User: Here is the target, a Pseudomonas metallophosphoesterase or possibly one domain of it: MRLLVMSDLHVEFQPIELPDPALYDVAILAGDINIKGRSSSWACDHFSKETLLVAGNHEFYKSSWNKTLNQLNNPQAAHVQFLEQRTLVIDGVRFLGCTGWADFEGTGNAPLAMLEARALMNDYKVIRVEPQYRKLVPHQTRKVAQESRMWLHRELAQPFEGKTIVVTHFRNRPASTLS

And here is the starting nanobody: QVQLVESGGGPVEAGGSLRLSCAASGRTSSIDAMAWFRQAPGKEREFLSVLNAYNGRTSIADSVKGRFTMSRDPAKITVYLQMNGLKPEDTAVYYCAASRPYVVSPREIGKYINDWGQGTQVTVSS

Predicted structure:
Amino acid sequence: MRLLVMSDLHVEFQPIELPDPALYDVAILAGDINIKGRSSSWACDHFSKETLLVAGNHEFYKSSWNKTLNQLNNPQAAHVQFLEQRTLVIDGVRFLGCTGWADFEGTGNAPLAMLEARALMNDYKVIRVEPQYRKLVPHQTRKVAQESRMWLHRELAQPFEGKTIVVTHFRNRPASTLS
Amino acid sequence: QVQLVESGGGPVEAGGSLRLSCAASGRTSSIDAMAWFRQAPGKEREFLSVLNAYNGRTSIADSVKGRFTMSRDPAKITVYLQMNGLKPEDTAVYYCAASRPYVVSPREIGKYINDWGQGTQVTVSS
Repeated sequence: MRLLVMSDLHVEFQPIELPDPALYDVAILAGDINIKGRSSSWACDHFSKETLLVAGNHEFYKSSWNKTLNQLNNPQAAHVQFLEQRTLVIDGVRFLGCTGWADFEGTGNAPLAMLEARALMNDYKVIRVEPQYRKLVPHQTRKVAQESRMWLHRELAQPFEGKTIVVTHFRNRPASTLS
Repeated sequence: QVQLVESGGGPVEAGGSLRLSCAASGRTSSIDAMAWFRQAPGKEREFLSVLNAYNGRTSIADSVKGRFTMSRDPAKITVYLQMNGLKPEDTAVYYCAASRPYVVSPREIGKYINDWGQGTQVTVSS
């Protein structure tokens, strides 16, 4: 199986030239493709092969958390699949996908890291959460990261005859084969 | 464990219609796909349709395309198989199935079925 792996395209700023579809079997779009749900419609318009989409932080910009997820979960074409804590199989290969986010455990002081993130990161300035449309806070993304980590652990613990590929946006690891 | 209960089978005249239902219970959060299969006497189990539990999209086998349609209820725990233009060749036991994971290729889905219903008989008379 030949994979086209792309991320951080930001096509709302500048169009890109795509590889010949004959060169790959499955496309993986590992987040920060467009803003809002436009990553899904852009994928539907530009890819004819099976296409797996994972959201990055940029997909939530100029929209709400809830609205963006709803739009991405409802692609206009059947060959585009949005993965958020979701598993699927293509030709005997198991794909696991989630955005990931940050759990703030890398510094040894999660409360301080979260305070700094709230002050400095654009994610916590421009992303809104329903119903009150308040700004996203680091605690909320930390909770999502912890849930995704637990989900991924459970899925990987299940035996599978074939290769497993994990697709995430955070940790700059758009796709991987686990062994 | 997921339990699947089919209903809506029975005798029907050729050219007629039936709607099969499959109600899922138990650990339904573990269902990534629901599918319909059938098995005619002396034949192997045949794939008919699959529904992706995440987005509700369906795929129909070419042998029944245009005659059979799969759908689900708003509560997403019951799926349906609408069968139109029934022929004697459609006589079979019809099975509901559930899997985790969703499998893109229909020819492979049978390998990944976790739970089968008991089946419902459809008998099409000429």

Where is the site?

Reply: It centers on the target's strand from Gln85 to Ile90, flanked by loop residues such as Pro75, Asp91 and Phe160, and by Glu155 on a helix. Numbering runs sequentially along each chain, without an antibody scheme. All structures and binding changes here are computed, and none is confirmed by measurement.

User: The binder's Arg100, in CDR3, forms a salt bridge with the target's Glu155. How does R100D fare?

Reply: It is predicted to fare worse. Asp100 puts a negative charge beside Glu155, probably turning attraction into repulsion. The starting sequence remains the working design.

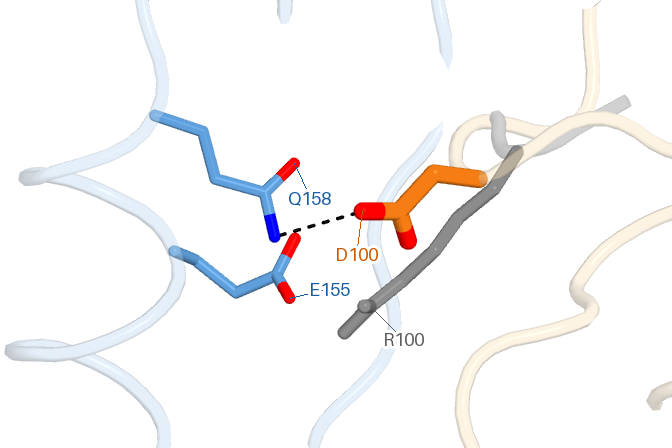
R100D near the target's Glu155 and Gln158, with the old side chain gray, the new one orange and target residues blue. Dashes in these pictures mark polar contacts in a single prediction; the discussion ignores those that don't recur across predictions.

User: Val103 in CDR3 only grazes the target's Val89. Does V103F strengthen, weaken or preserve binding?

Reply: It weakens it greatly, by this estimate, and is dropped. No reliable bound arrangement emerges. A bulky ring may disturb the neighboring binder residues that pair with the target's strand.

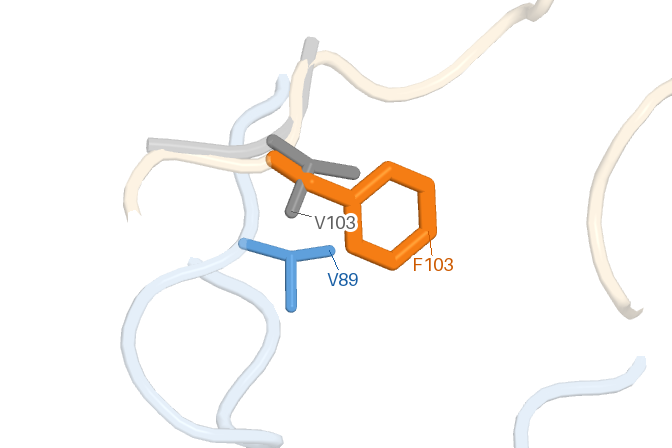
V103F beside the target's Val89.

User: Tyr102 in CDR3 rests on the target's Leu88 and hydrogen-bonds to Val89, backbone to backbone. What is the net effect of Y102H?

Reply: A predicted loss, so tyrosine stays. His102 keeps the same contacts, which leaves the result unexplained, though a smaller, more polar ring may cover Leu88 less well.

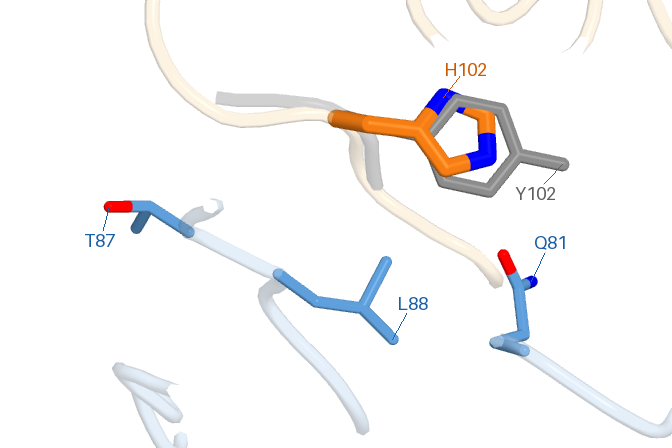
Y102H with the target's Gln81, Thr87 and Leu88.

User: Arg57 in CDR2 hydrogen-bonds to the backbone of the target's Pro75 and Gln76 and touches Ala78. In CDR3, Val104 meets the target's Glu50, Ile90 and Val89 backbone, while Tyr112 lies against Val89 and Phe160. How do R57L, V104M and Y112D fare together?

Reply: Far worse in the prediction, with no trustworthy placement, so none is kept. Charging a hydrophobic contact could be costly, but this step cannot single out one mutation.

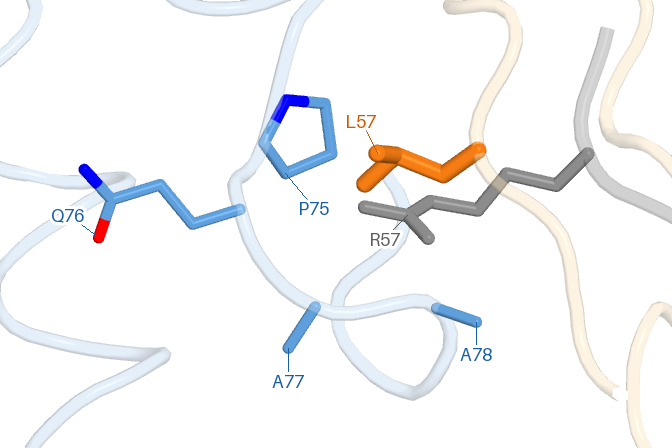
R57L beside the target's Pro75 through Ala78.

User: Besides Arg57 on that loop, the binder has Pro101 against the target's Thr87 and Val89. Its Glu108 touches the like-charged Asp91 and bonds to the Gly92 backbone. What is your estimate for R57K, P101K and E108F?

Reply: Predicted binding weakens sharply, and all are discarded. The model cannot settle on a complex. Losing proline might loosen CDR3, although the causes are not separable.

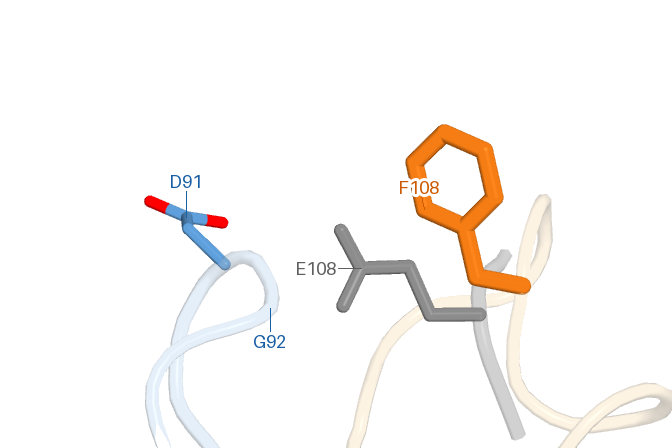
E108F near the target's Asp91 and Gly92, with the variant laid onto the earlier design's pose.

User: What is the net effect of R57F alone, replacing the binder arginine that bonds to the target's Pro75 and Gln76?

Reply: A predicted gain, and it enters the working design. Phe57 gives up the hydrogen bonds and lies against the target's Pro75, Ala77 and Ala78, while the binder's Asn55 now reaches Pro75. These small nonpolar residues probably suit a flat ring better than a flexible, charged chain.

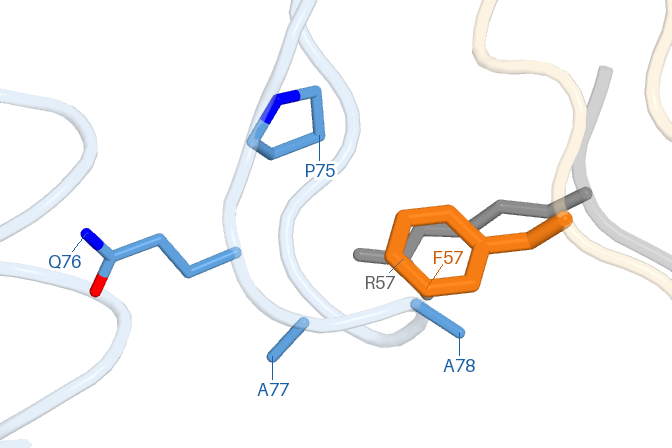
R57F with the target's Pro75, Gln76, Ala77 and Ala78.

User: Tyr54 in CDR2 leans on the target's Arg86, Phe57 covers the Pro75 patch, and Arg100 pairs with Glu155. How does combining Y54V, F57Y and R100F fare?

Reply: It is predicted to fare worse and is set aside. Val54 still touches Arg86, and Tyr57 adds hydrogen bonds to the target loop's backbone. Phe100 contacts Glu155 without a salt bridge, a plausible but unisolated cause.

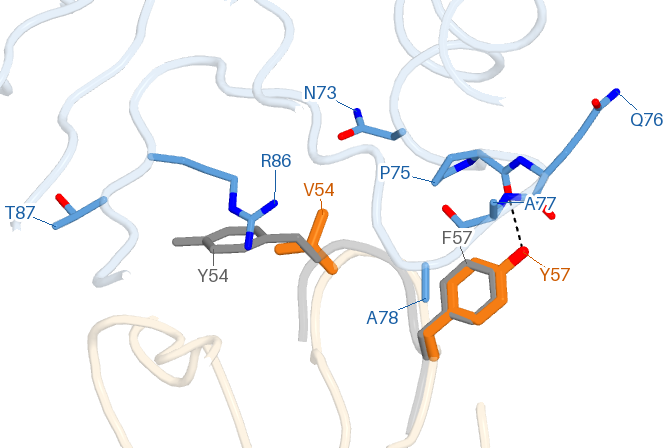
F57Y and Y54V near the target's Pro75 through Ala78, Arg86 and Thr87.

User: Asp32 in CDR1 just brushes the target's Thr87. Does D32Q strengthen, weaken or preserve binding?

Reply: It weakens it, by this estimate, so the working design stands. Yet Gln32 contacts the target's Arg86 and Thr87 and bonds to the Thr87 backbone. The binder's Tyr54 also gains Asn73 and Phe82 as partners, and Arg100 gains Gln158. The added contacts do not explain the loss.

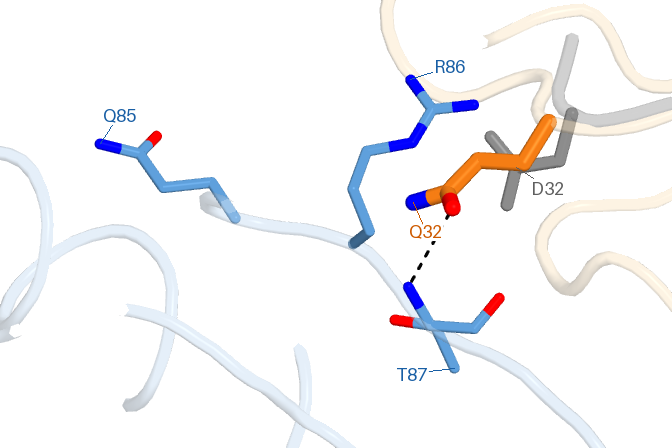
D32Q with the target's Gln85, Arg86 and Thr87.

User: The binder's Asp32 sits by the target's Thr87, Tyr54 rests on Arg86, and Ser105 in CDR3 scarcely reaches Asp91. What is the net effect of D32Q, Y54A and S105R?

Reply: A predicted gain, and all three join the working design. Gln32 bonds to the backbone of the target's Gln85 and Thr87, Ala54 still touches Arg86, and Arg105 forms a salt bridge with Asp91. The binder's Tyr102 adds backbone pairing with Thr87, and Arg100 reaches Gln158. The new charge pair may help, and alanine may make room for glutamine, but neither is tested separately.

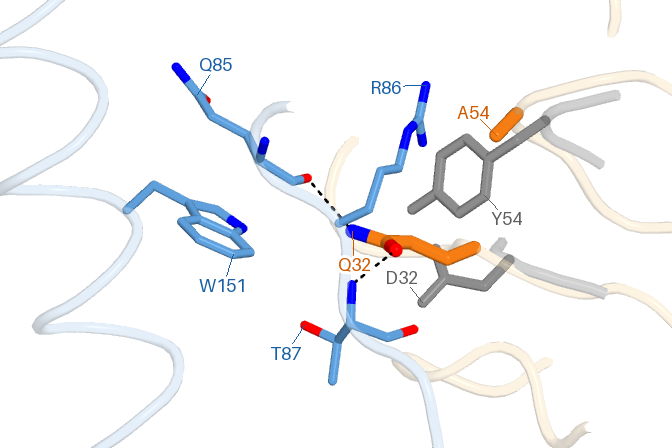
D32Q and Y54A with the target's Gln85, Arg86, Thr87 and Trp151.

User: The binder's Phe57 covers the target's Pro75, Ala77 and Ala78. How does F57Y fare by itself?

Reply: About equally in the prediction, so phenylalanine stays. Tyr57 touches Pro75 and bonds to its backbone but leaves the alanines, while the binder's Arg105 gains a salt bridge with Glu50. The gains and losses may cancel.

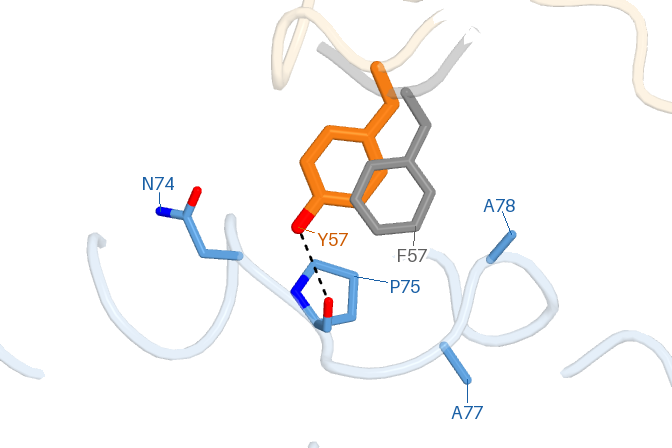
F57Y with the target's Asn74, Pro75, Ala77 and Ala78.

User: The binder has Phe57 on that patch, Val103 grazing the target's Val89, and Val104 against Glu50 and Ile90. What is your estimate for F57S, V103Y and V104R?

Reply: Predicted binding weakens greatly, with no dependable complex, and none is retained. Serine removes the ring while two large side chains enter the strand-pairing segment. Any could contribute, though the result echoes V103F.

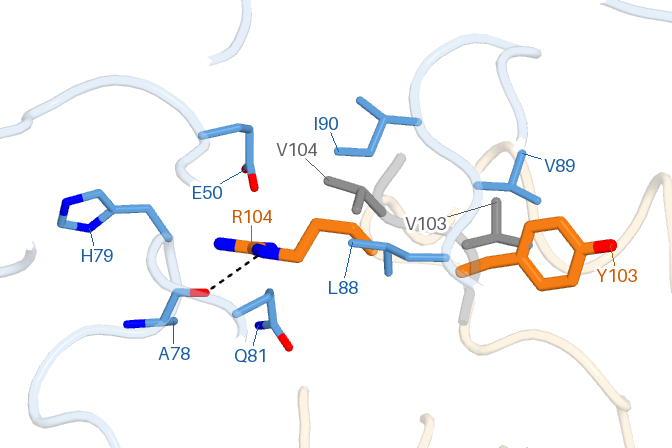
V104R and V103Y near the target's Glu50, Leu88, Val89 and Ile90.

User: The binder's Tyr112 lies against the target's Val89 and Phe160. What is the net effect of Y112D alone?

Reply: A large predicted loss, so it is dropped. No convincing bound model remains. A short, charged side chain probably cannot cover this hydrophobic patch, which might also account for the earlier triple containing Y112D.

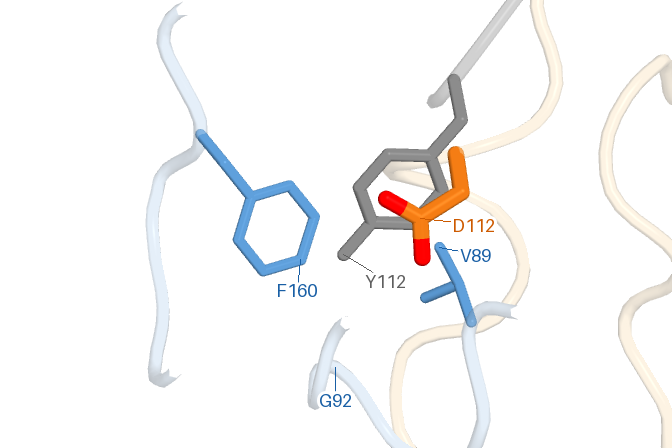
Y112D with the target's Val89, Gly92 and Phe160.

User: How does Y112W fare, changing the same binder tyrosine on the target's Val89 and Phe160?

Reply: Worse, according to the prediction, and tyrosine stays. Trp112 keeps both partners, so contacts give no explanation. The larger ring may simply fit less well.

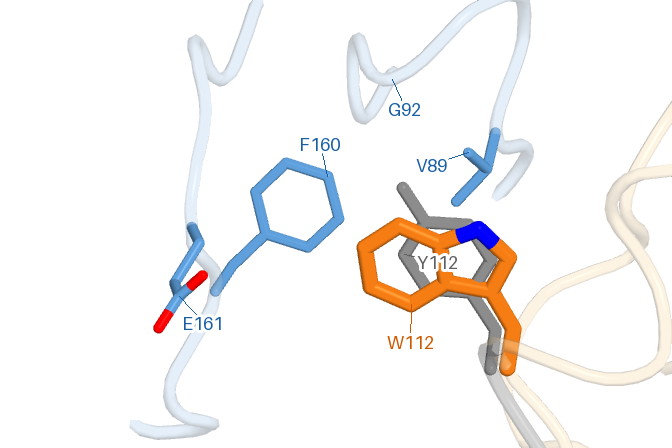
Y112W with the target's Val89, Gly92, Phe160 and Glu161.

User: Asn55 in CDR2 touches the target's Pro75. Does N55S strengthen, weaken or preserve binding?

Reply: It roughly preserves it, by this estimate, and the working design is unchanged. Ser55 still touches Pro75, and the binder's Tyr102 picks up Gln81. The amide seems dispensable.

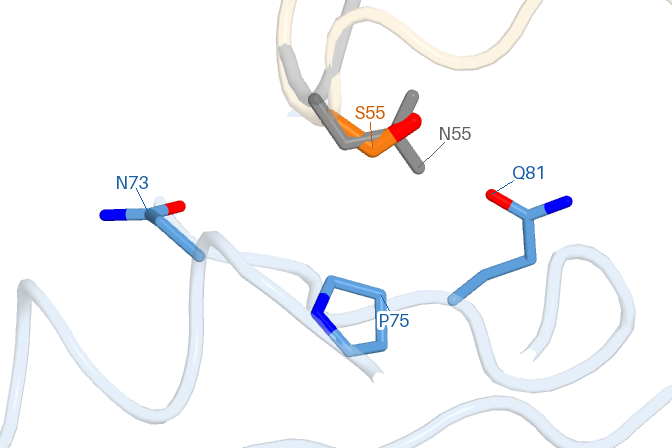
N55S with the target's Asn73, Pro75 and Gln81.

User: The binder's Gln32 bonds to the backbone of the target's Gln85 and Thr87, Arg105 pairs with Asp91, and Tyr112 meets Val89 and Phe160. What is the net effect of Q32E, R105N and Y112H?

Reply: A predicted loss, so none is adopted. Glu32 trades its backbone bonds for a salt bridge with Arg86, Asn105 hardly reaches Asp91, and His112 keeps both partners. The binder's Glu108 shifts its backbone bond from Asp91 to Gly92. The new salt bridge may not repay what is lost, but individual effects are unresolved.

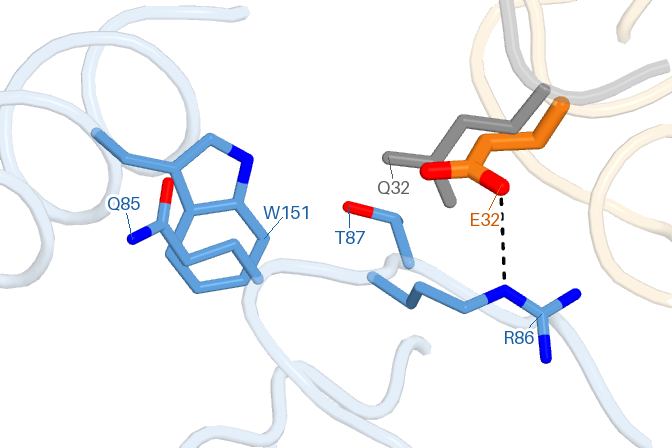
Q32E with the target's Gln85, Arg86, Thr87 and Trp151.

User: Which design comes out best overall?

Reply: The one carrying D32Q, Y54A, R57F and S105R, predicted to bind far better than the start, with a confidently modelled interface: QVQLVESGGGPVEAGGSLRLSCAASGRTSSIQAMAWFRQAPGKEREFLSVLNAANGFTSIADSVKGRFTMSRDPAKITVYLQMNGLKPEDTAVYYCAASRPYVVRPREIGKYINDWGQGTQVTVSS

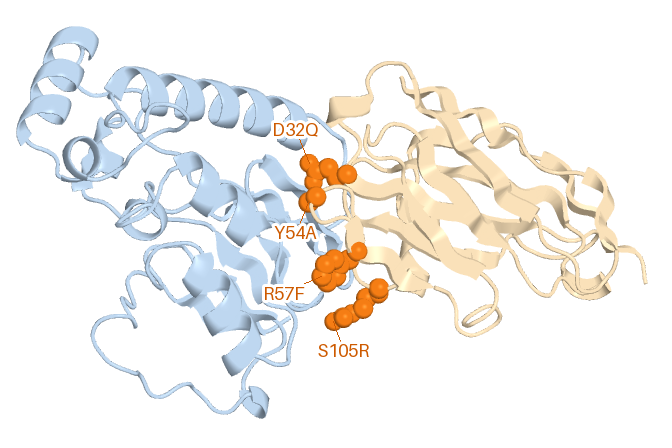
The whole final complex, with the target pale blue, the binder pale orange and side chains that differ from the start as orange spheres.

User: What does this target want from a binder?

Reply: The predictions favor a CDR3 that pairs its backbone with the target's Thr87 and Val89 through Tyr102 and Val104, with Pro101 alongside and a small residue at 103. They favor aromatic rings on two nonpolar patches: phenylalanine or tyrosine at binder position 57 by the target's Pro75, and tyrosine at 112 against Val89 and Phe160.

The target's acidic Glu155 and Asp91 appear to suit arginines at binder positions 100 and 105, although Arg105 is supported only in combination with Gln32 and Ala54. Position 55 accepts asparagine or serine.

The predictions argue against aspartate at binder position 100 or 112, histidine at 102, a bulky ring at 103 and tryptophan at 112. They also caution against judging by added contacts, since Gln32 makes new ones yet is favored only alongside other mutations.